Scientist: The target is an MPN domain-containing protein from Pediococcus, with this sequence: MKNKTPVKQIKTARRPFDEMAQYTNEELLQIFLSEELSSANQKKMIENFWRLVPDISLFALLYNSEKRQIFSDYPHLNRQFLACLELGRRVELAPHKIVGEIFGSRQIGEHLIHIQKSYRQERLTLLCLNTKNKIIFQKMIFKGGLNSATVHPREIFFEALRVSANKIMVTHNHPSGDVSPSQQDIQFTKRLKECGILMGIELLDHIITGTEAYYSFAEQHLI

The starting nanobody, numbered sequentially along its chain, is: QVQLQESGGGLVQAGGSLRLSCAASRSLSSSYVRNWYRQPPGMQRELVATIFSNDTIVYADSVKGRFTISRDRARNTVYLQMNSLKPEDTGVYYCNAGRIRRGGLPHGDYWGQGTQVTVSS

Predicted structure:
């Protein structure tokens, strides 16, 4: 039986609930496989995982057929693995974080990185909020390989009015990973803020995500 | 451990021009955006202009059309050309390298010491 934590419990006293966070990706795979497979079969399945997913960030880009091949010798275990990953994704995105929830650009920005890093195309998403900053409606407004000039404020405010939003937030991803706004992003954001003032539906923030970072217009004092 | 040094401030008549420079002691990564702020007498510091790593530029409404931010990457220097100066432009001007938020290690902003700009009527 191998030592599970050679890296060790360094400075975990501040977050004792993060036992799993101390493990490497390899160790997490071993934990998942340990009750079902011999050590030799565990090694084989872990090797196949990395062959298909050379970098953990690439998992979200696999087609369903590729996901079914990860532990293909053990299709029931493979299905359980995929279900656990989907549950983990849902836990991170769970609506219980929405109740009284947007506390600031950092809190929501870090979650949006996680949600949006798998998007292969730019997507603009509207978040509609009530007076307590709870997200009451989410909708992808635009998806595609076209520039942002195709998104007009009327489409944003149509949805916001329909759900009686008090405030809105918009977010989009840059697949390149560079979160710097384009000039078009800046012009769109200013126009949307001006429309929000007139409509009585405040734009709280525009958040751009990359693969590991976010940019907030509100934090950078652009709105 | 980057030092930002402003220069180019001074006294100028209304309608005049000044060019501020902000030299960084070394190049900064793409995780930083370069800013100019100003602090008018007795007021809070306010953003004046921003230049992003992709050369996108933003100005405060109060200076749009009169001020121009630019960059010389080889000299690690950012400039603020201030034209048609008004008395309300008076204040201490600070350059800043602001951190775009990234996962992982924390990294603080860098600030210059400030340079005084005084616009007389």
């Amino acid at each position: 039986m191998k030592n599970k934590t050679p890296v060790k419990q360094i400075k975990t006293a501040r977050r004792p609930f993060d036992e799993m966070a101390q493990y490497t990706n390899e160790e997490l795979l071993q934990i998942f496989l340990s009750e079902e497979l011999s050590s030799a079969n565990q090694k084989k399945m872990i090797e196949n995982f990395w062959r298909l997913v050379p970098d953990i960030s690439l998992f979200a880009l696999l087609y369903n057929s590729e996901k079914r091949q990860i532990f293909s010798d053990y299709p029931h275990l493979n299905r359980q693995f995929l279900a656990c990953l989907e549950l983990g994704r849902r836990v991170e995105l769970a609506p219980h974080k929405i109740v009284g929830e947007i506390f600031g650009s950092r809190q929501i920005g870090e979650h949006l990185i996680h949600i949006q890093k798998s998007y292969r195309q730019e997507r603009l998403t509207l978040l509609c909020l009530n007076t307590k900053n709870k997200i009451i409606f989410q909708k992808m407004i635009f998806k595609g390989g076209l520039n942002s000039a195709t998104v007009h404020p009327r489409e944003i405010f149509f949805e916001a009015l329909r759900v009686s939003a008090n405030k809105i937030m918009v977010t989009h991803n840059h697949p390149s990973g560079d979160v710097s706004p384009s000039q078009q992003d800046i012009q769109f954001t200013k126009r949307l803020k001006e429309c929000g003032i007139l409509m009585g539906i405040e734009l709280l923030d525009h958040i751009i995500t990359g693969t590991e970072a976010y940019y907030s217009f509100a934090e950078q004092h652009l709105i | 451990q980057v030092q930002l040094q402003e220069s180019g401030g001074g006294l100028v008549q209304a309608g005049g021009s000044l060019r501020l420079s902000c030299a960084a002691s070394r190049s900064l990564s793409s995780s930083y955006v370069r800013n100019w702020y100003r602090q008018p007498p007795g007021m809070q510091r306010e953003l004046v202009a921003t230049i992003f790593s992709n050369d996108t530029i933003v100005y405060a409404d109060s200076v749009k059309g009169r001020f121009t931010i630019s960059r010389d990457r080889a000299r690690n220097t950012v400039y603020l050309q201030m034209n048609s100066l008004k008395p309300e432009d008076t204040g201490v001007y600070y350059c800043n390298a602001g951190r775009i938020r990234r996962g992982g290690l924390p990294h603080g902003d860098y600030w210059g010491q400030g340079t005084q700009v005084t616009v007389s009527s």

Colleague: All structures and binding changes here are computed predictions, not measurements.

Scientist: What do R99Y and R101F do in the nanobody's CDR3?

Colleague: Predicted affinity is lower, so the starting design remains the template. Arg99 only grazes the target's Gln220, but Arg101 forms a salt bridge with the target's Glu219 and hydrogen bonds with its Tyr214. Phenylalanine cannot supply that charge, which may matter, though the candidate has no reliable pose to inspect.

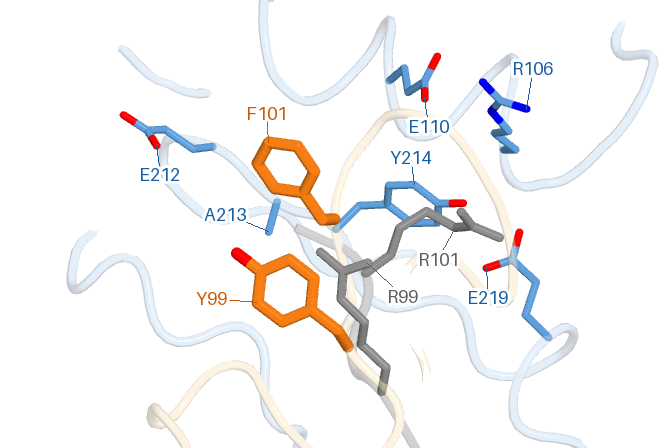
R101F and R99Y near the target's Arg106, Tyr214 and Glu219, with old side chains gray, new ones orange and target residues blue. Only one of the repeated predictions is pictured each time, with dashes for its possible hydrogen bonds; the text goes by what most predictions agree on, which may be fewer bonds.

Scientist: And G98N with G103L, in the same loop?

Colleague: That is a much better predicted binder and becomes the template. Gly98 has no lasting contact, whereas Asn98 hydrogen-bonds to the target's Gln220. Leu103 keeps glycine's backbone hydrogen bond to the target's Glu212 and adds packing against Glu110, Ile113 and Glu212. Both plausibly help by reaching surface that glycine cannot.

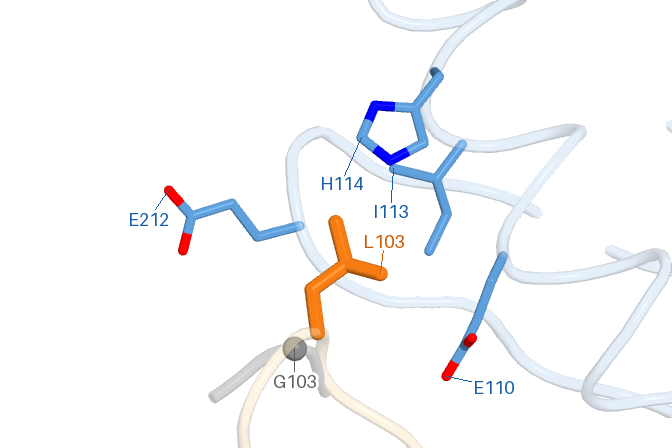
G103L beside the target's Glu110, Ile113, His114 and Glu212.

Scientist: What about T50L and T56I in CDR2?

Colleague: The pair lowers predicted affinity, and the template stays. Leu50 gains contact with the target's Leu222, but Ile56, lying against the target's Ser182 and Gln183, loses threonine's hydrogen bond to the Pro181 backbone. The binder's Asn54 also stops packing on the target's Ser180. The added hydrophobic contact apparently cannot compensate.

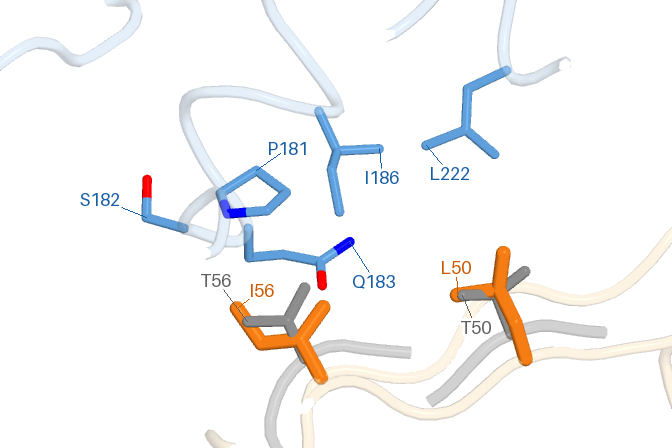
T56I and T50L with the target's Pro181, Ser182, Gln183 and Leu222.

Scientist: Suppose CDR2 takes N54Y and I57P.

Colleague: Predicted affinity is far lower, and neither is kept. Asn54 rests on the target's Ser180 and hydrogen-bonds to its Pro181 backbone, while Ile57 only brushes the target's Gln183. Tyrosine may be too bulky, or proline may distort the backbone, but no dependable pose emerges to distinguish these.

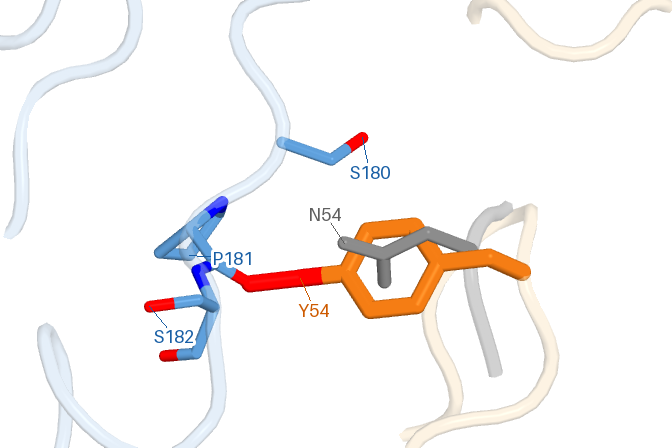
N54Y near the target's Ser180, Pro181 and Ser182.

Scientist: How do two tyrosines there, T56Y and V58Y, fare?

Colleague: They make a poorer predicted binder and are dropped. Tyr56 packs against the target's Pro181 and Ser182, but both Thr56's and Asn54's hydrogen bonds to the Pro181 backbone disappear. Tyr58 keeps valine's contact with the target's Leu222 but loses Ile186. This stretch seems to suit smaller side chains.

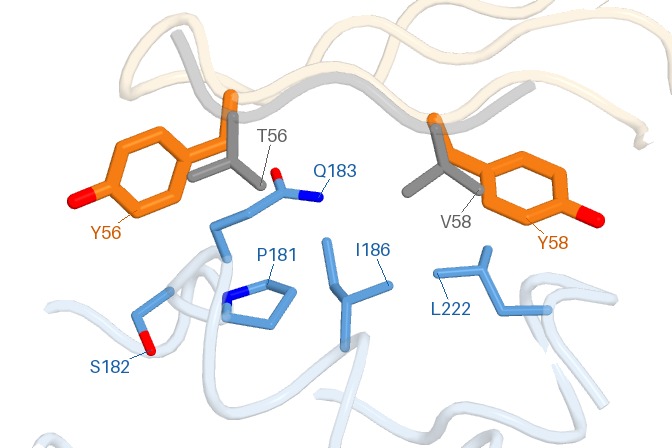
T56Y and V58Y by the target's Pro181, Ser182, Ile186 and Leu222.

Scientist: What does I100V do alone in CDR3?

Colleague: Predicted affinity is essentially unchanged, so the template keeps isoleucine. Valine, one carbon smaller, still sits against the target's Val179. The binder's Arg101 and Arg102 lose packing on the target's Arg106 and Ala213, respectively, at no evident net cost.

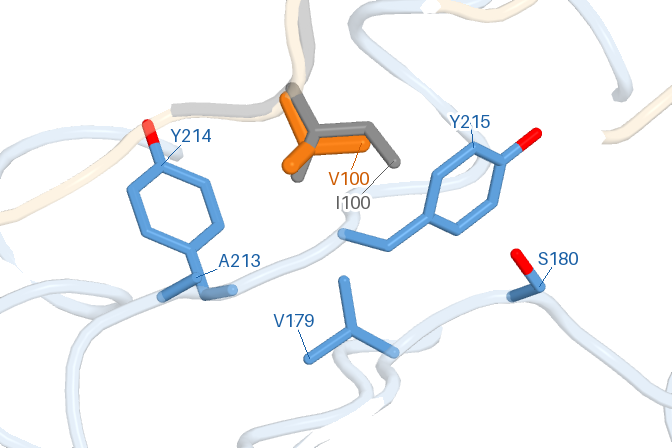
I100V near the target's Val179, Ala213 and Tyr215.

Scientist: And N54Y combined with R101Y?

Colleague: This candidate is a far poorer predicted binder and is set aside. It replaces both the asparagine that bonds to the target's Pro181 backbone and the arginine that pairs with its Glu219. Losing two polar anchors is a plausible cause, but the pose is too uncertain to confirm it.

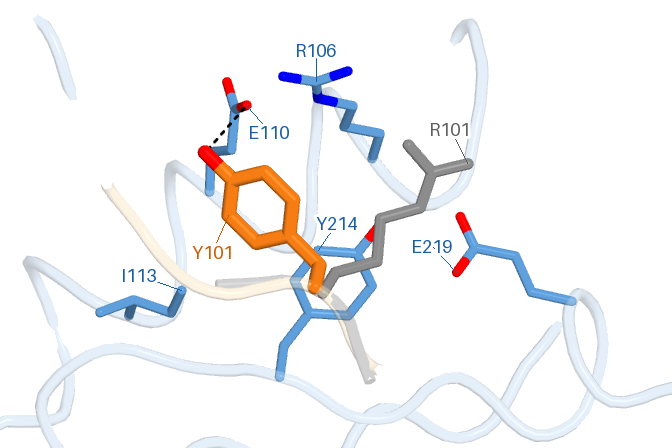
R101Y near the target's Arg106, Tyr214 and Glu219.

Scientist: How about F52L in CDR2 with L103R in CDR3?

Colleague: Predicted affinity comes out lower, leaving the template as it is. Leu52 retains the target's Pro181 and Tyr215 but misses Leu222, which the phenylalanine ring reaches. Arg103 keeps the backbone bond and contact with the target's Ile113, yet loses packing on Glu110 and Glu212 and forms no salt bridge with either. The binder's Thr56 also loses its hydrogen bond.

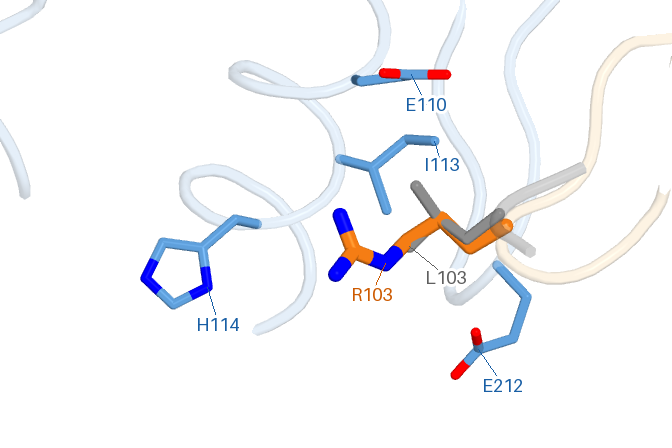
L103R beside the target's Glu110, Ile113 and Glu212.

Scientist: What happens with T50F and R102G?

Colleague: The result is a poorer predicted binder, so neither carries forward. Phe50 reaches the target's Leu222, and the binder's His107 gains a hydrogen bond to the target's Arg106. However, Arg101 stops packing on Arg106, and Gly102 only skims the target where arginine leans on Ala213. Glycine may also loosen the loop.

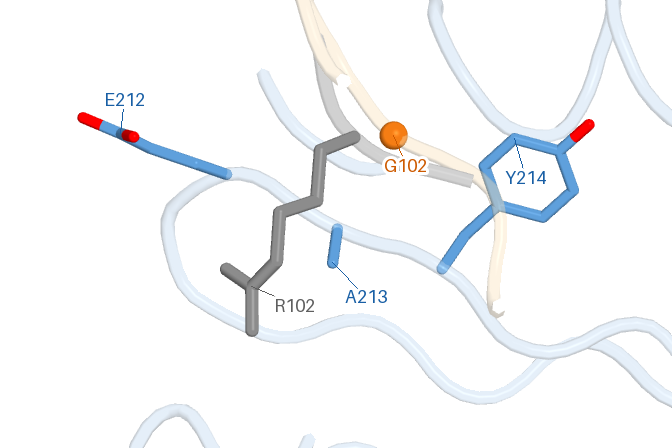
R102G near the target's Glu212, Ala213 and Tyr214.

Scientist: And S31F in CDR1 with R102V?

Colleague: Predicted affinity is higher, and both join the template. Ser31 has no steady contact, but Phe31 packs against the target's Glu212 and Ala213. Val102 covers both too, where arginine packs only on Ala213. Nonpolar cover seems to suit this patch, though the gain belongs to the pair.

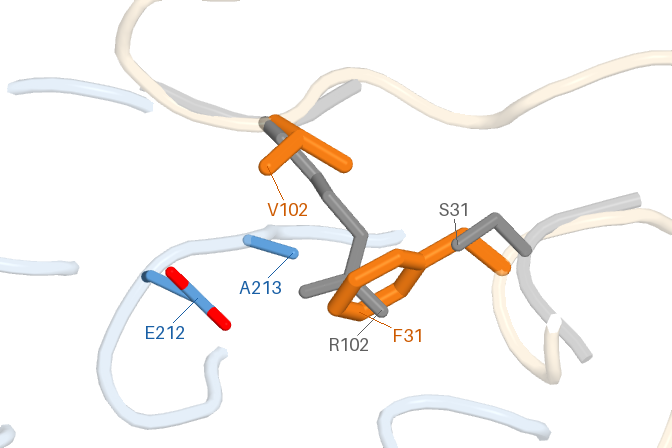
R102V and S31F by the target's Glu212 and Ala213.

Scientist: What about F31N with D109G in CDR3?

Colleague: With those, predicted affinity is lower, so the template stands. Position 109 has no steady contact either way. Asn31 gives up phenylalanine's packing on the target's Glu212 and Ala213, and Val102 loses both as well, suggesting that the ring supports it. Gains elsewhere, including a salt bridge from the binder's Asp61 to the target's Lys190, apparently fall short.

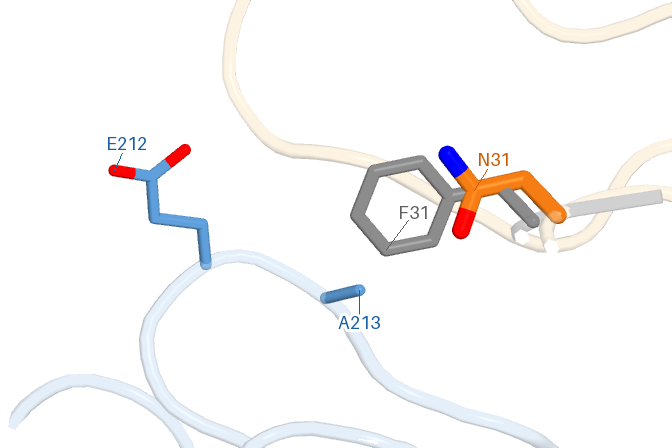
F31N near the target's Glu212 and Ala213.

Scientist: What does I100V do on this template?

Colleague: Here it gives a better predicted binder and is adopted. Valine keeps isoleucine's contact with the target's Val179, and the binder's Ser53 gains a hydrogen bond to the target's Asp178. With Phe31 and Val102 present, the smaller side chain may let the loops settle differently. A mutation's effect can depend on its background.

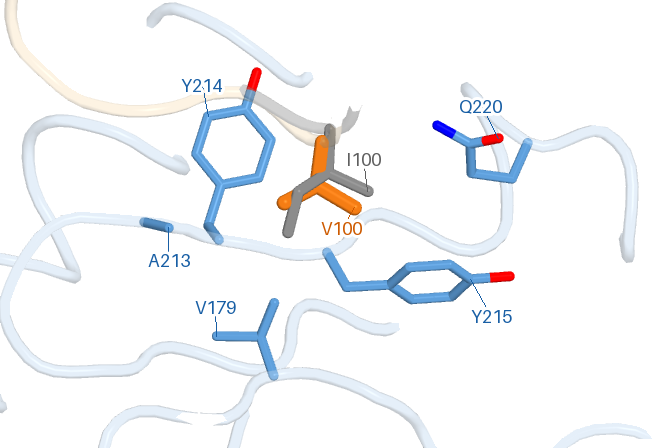
I100V with the target's Val179, Ala213 and Tyr215.

Scientist: How does N54S with L103F compare?

Colleague: Predicted affinity is much lower, and both are discarded. The shorter Ser54 loses asparagine's bond to the target's Pro181 backbone, and Ser53 loses its bond to the target's Asp178. Phe103 keeps the backbone bond to the target's Glu212 but none of leucine's packing, so hydrophobicity alone seems insufficient. New polar contacts from the binder's Ile57 and Asp61 do not offset this.

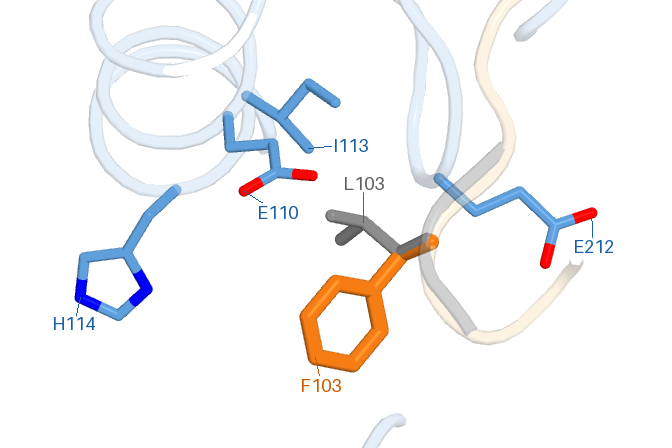
L103F beside the target's Glu110, Ile113 and Glu212.

Scientist: And V102L with L103N?

Colleague: They give a much poorer predicted binder, so the template is retained. Leu102 touches the target's Ala213 but loses valine's contact with Glu212. Polar Asn103 preserves only the backbone bond, giving up the target's Glu110, Ile113 and Glu212 as packing partners. The thinner packing probably explains the drop.

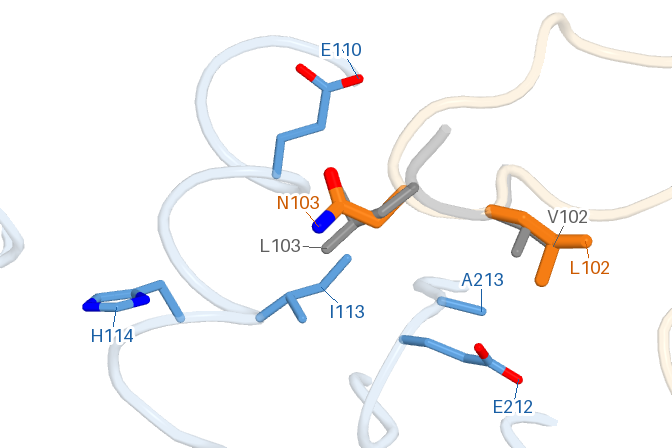
L103N and V102L near the target's Glu110, Ile113, Glu212 and Ala213.

Scientist: What about N54D and N98L?

Colleague: Predicted affinity is far lower, and both asparagines stay. Aspartate has no side-chain donor for the target's Pro181 carbonyl, and leucine's side chain cannot hydrogen-bond to the target's Gln220. That reasoning rests on chemistry, since the candidate lacks a trustworthy pose.

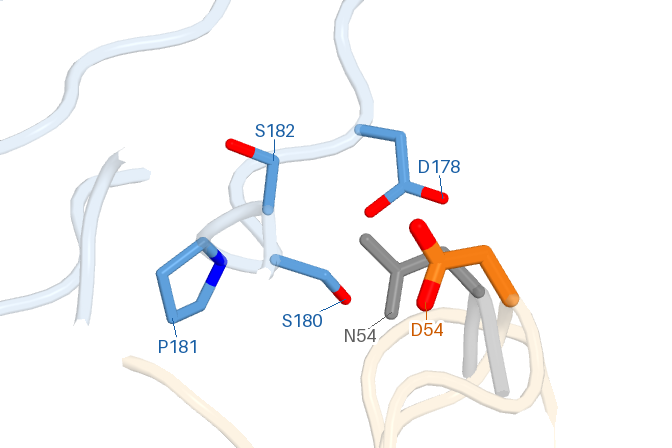
N54D near the target's Asp178, Ser180 and Pro181.

Scientist: And V102M by itself?

Colleague: That alone makes a far poorer predicted binder, so valine remains. The pose shifts, and Met102 holds no steady contact where valine packs on the target's Glu212 and Ala213. The binder's Phe31 and Leu103 lose their packing on Glu212, and Asn98 loses its bond to the target's Gln220. Compact valine appears to fit this cluster better than flexible methionine.

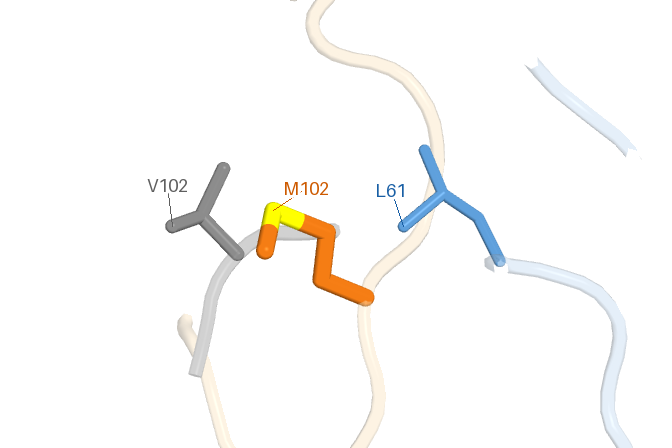
V102M, with the old binder laid onto the new pose and the target's Leu61 drawn.

Scientist: How do N54L and V100M fare?

Colleague: Predicted affinity is much lower, and neither is kept. Leucine cannot reproduce Asn54's side-chain hydrogen bond, and methionine may crowd the spot where valine meets the target's Val179. Without a credible pose, both explanations are tentative.

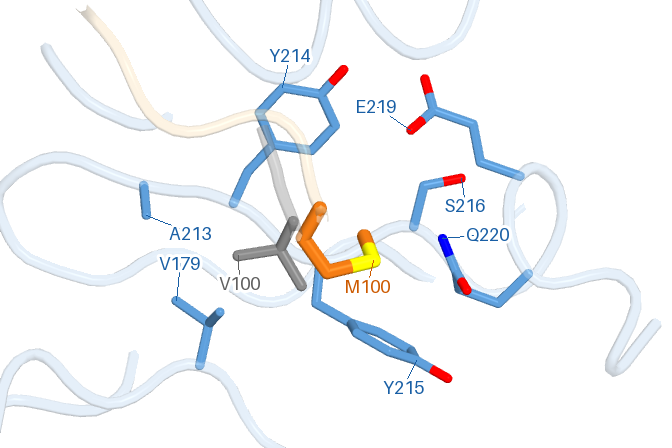
V100M near the target's Val179, Tyr215 and Gln220.

Scientist: Which design is best overall?

Colleague: The template carrying S31F, G98N, I100V, R102V and G103L. It is a far better predicted binder than the start, with moderate confidence in its interface. Its sequence is: QVQLQESGGGLVQAGGSLRLSCAASRSLSSFYVRNWYRQPPGMQRELVATIFSNDTIVYADSVKGRFTISRDRARNTVYLQMNSLKPEDTGVYYCNANRVRVLGLPHGDYWGQGTQVTVSS

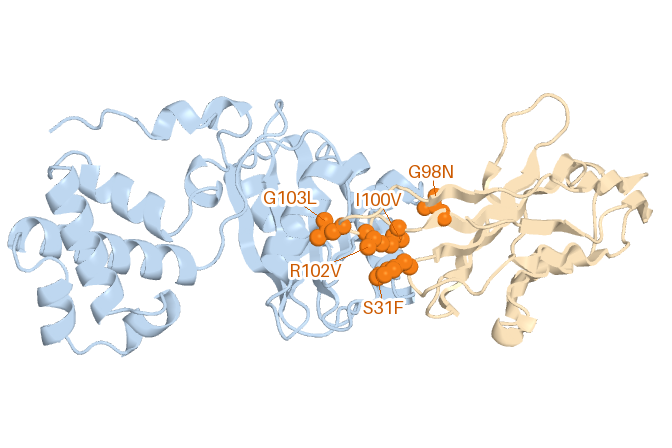
The whole final complex, target pale blue and binder pale orange, with side chains that differ from the start as orange spheres.

Scientist: So what does this target want from a binder?

Colleague: The predictions favor well-fitted nonpolar side chains alongside specific polar anchors. The binder's Phe31 and compact Val102 cover the target's Glu212 and Ala213, Leu103 reaches its Glu110 and Ile113, and Val100 meets its Val179. In CDR2, aromatic Phe52 spans the target's Pro181, Tyr215 and Leu222, while small Val58 meets its Ile186.

For polar contacts, they favor Ser53 at the target's Asp178 and Ser180, Asn54 and Thr56 at its Pro181 backbone, Asn98 at its Gln220, and positively charged Arg101 at its Tyr214 and Glu219.

They disfavor methionine at binder position 102. They also argue against replacing Asn54, Thr56, Arg101 or Leu103, or enlarging Thr50, although that evidence comes from paired mutations.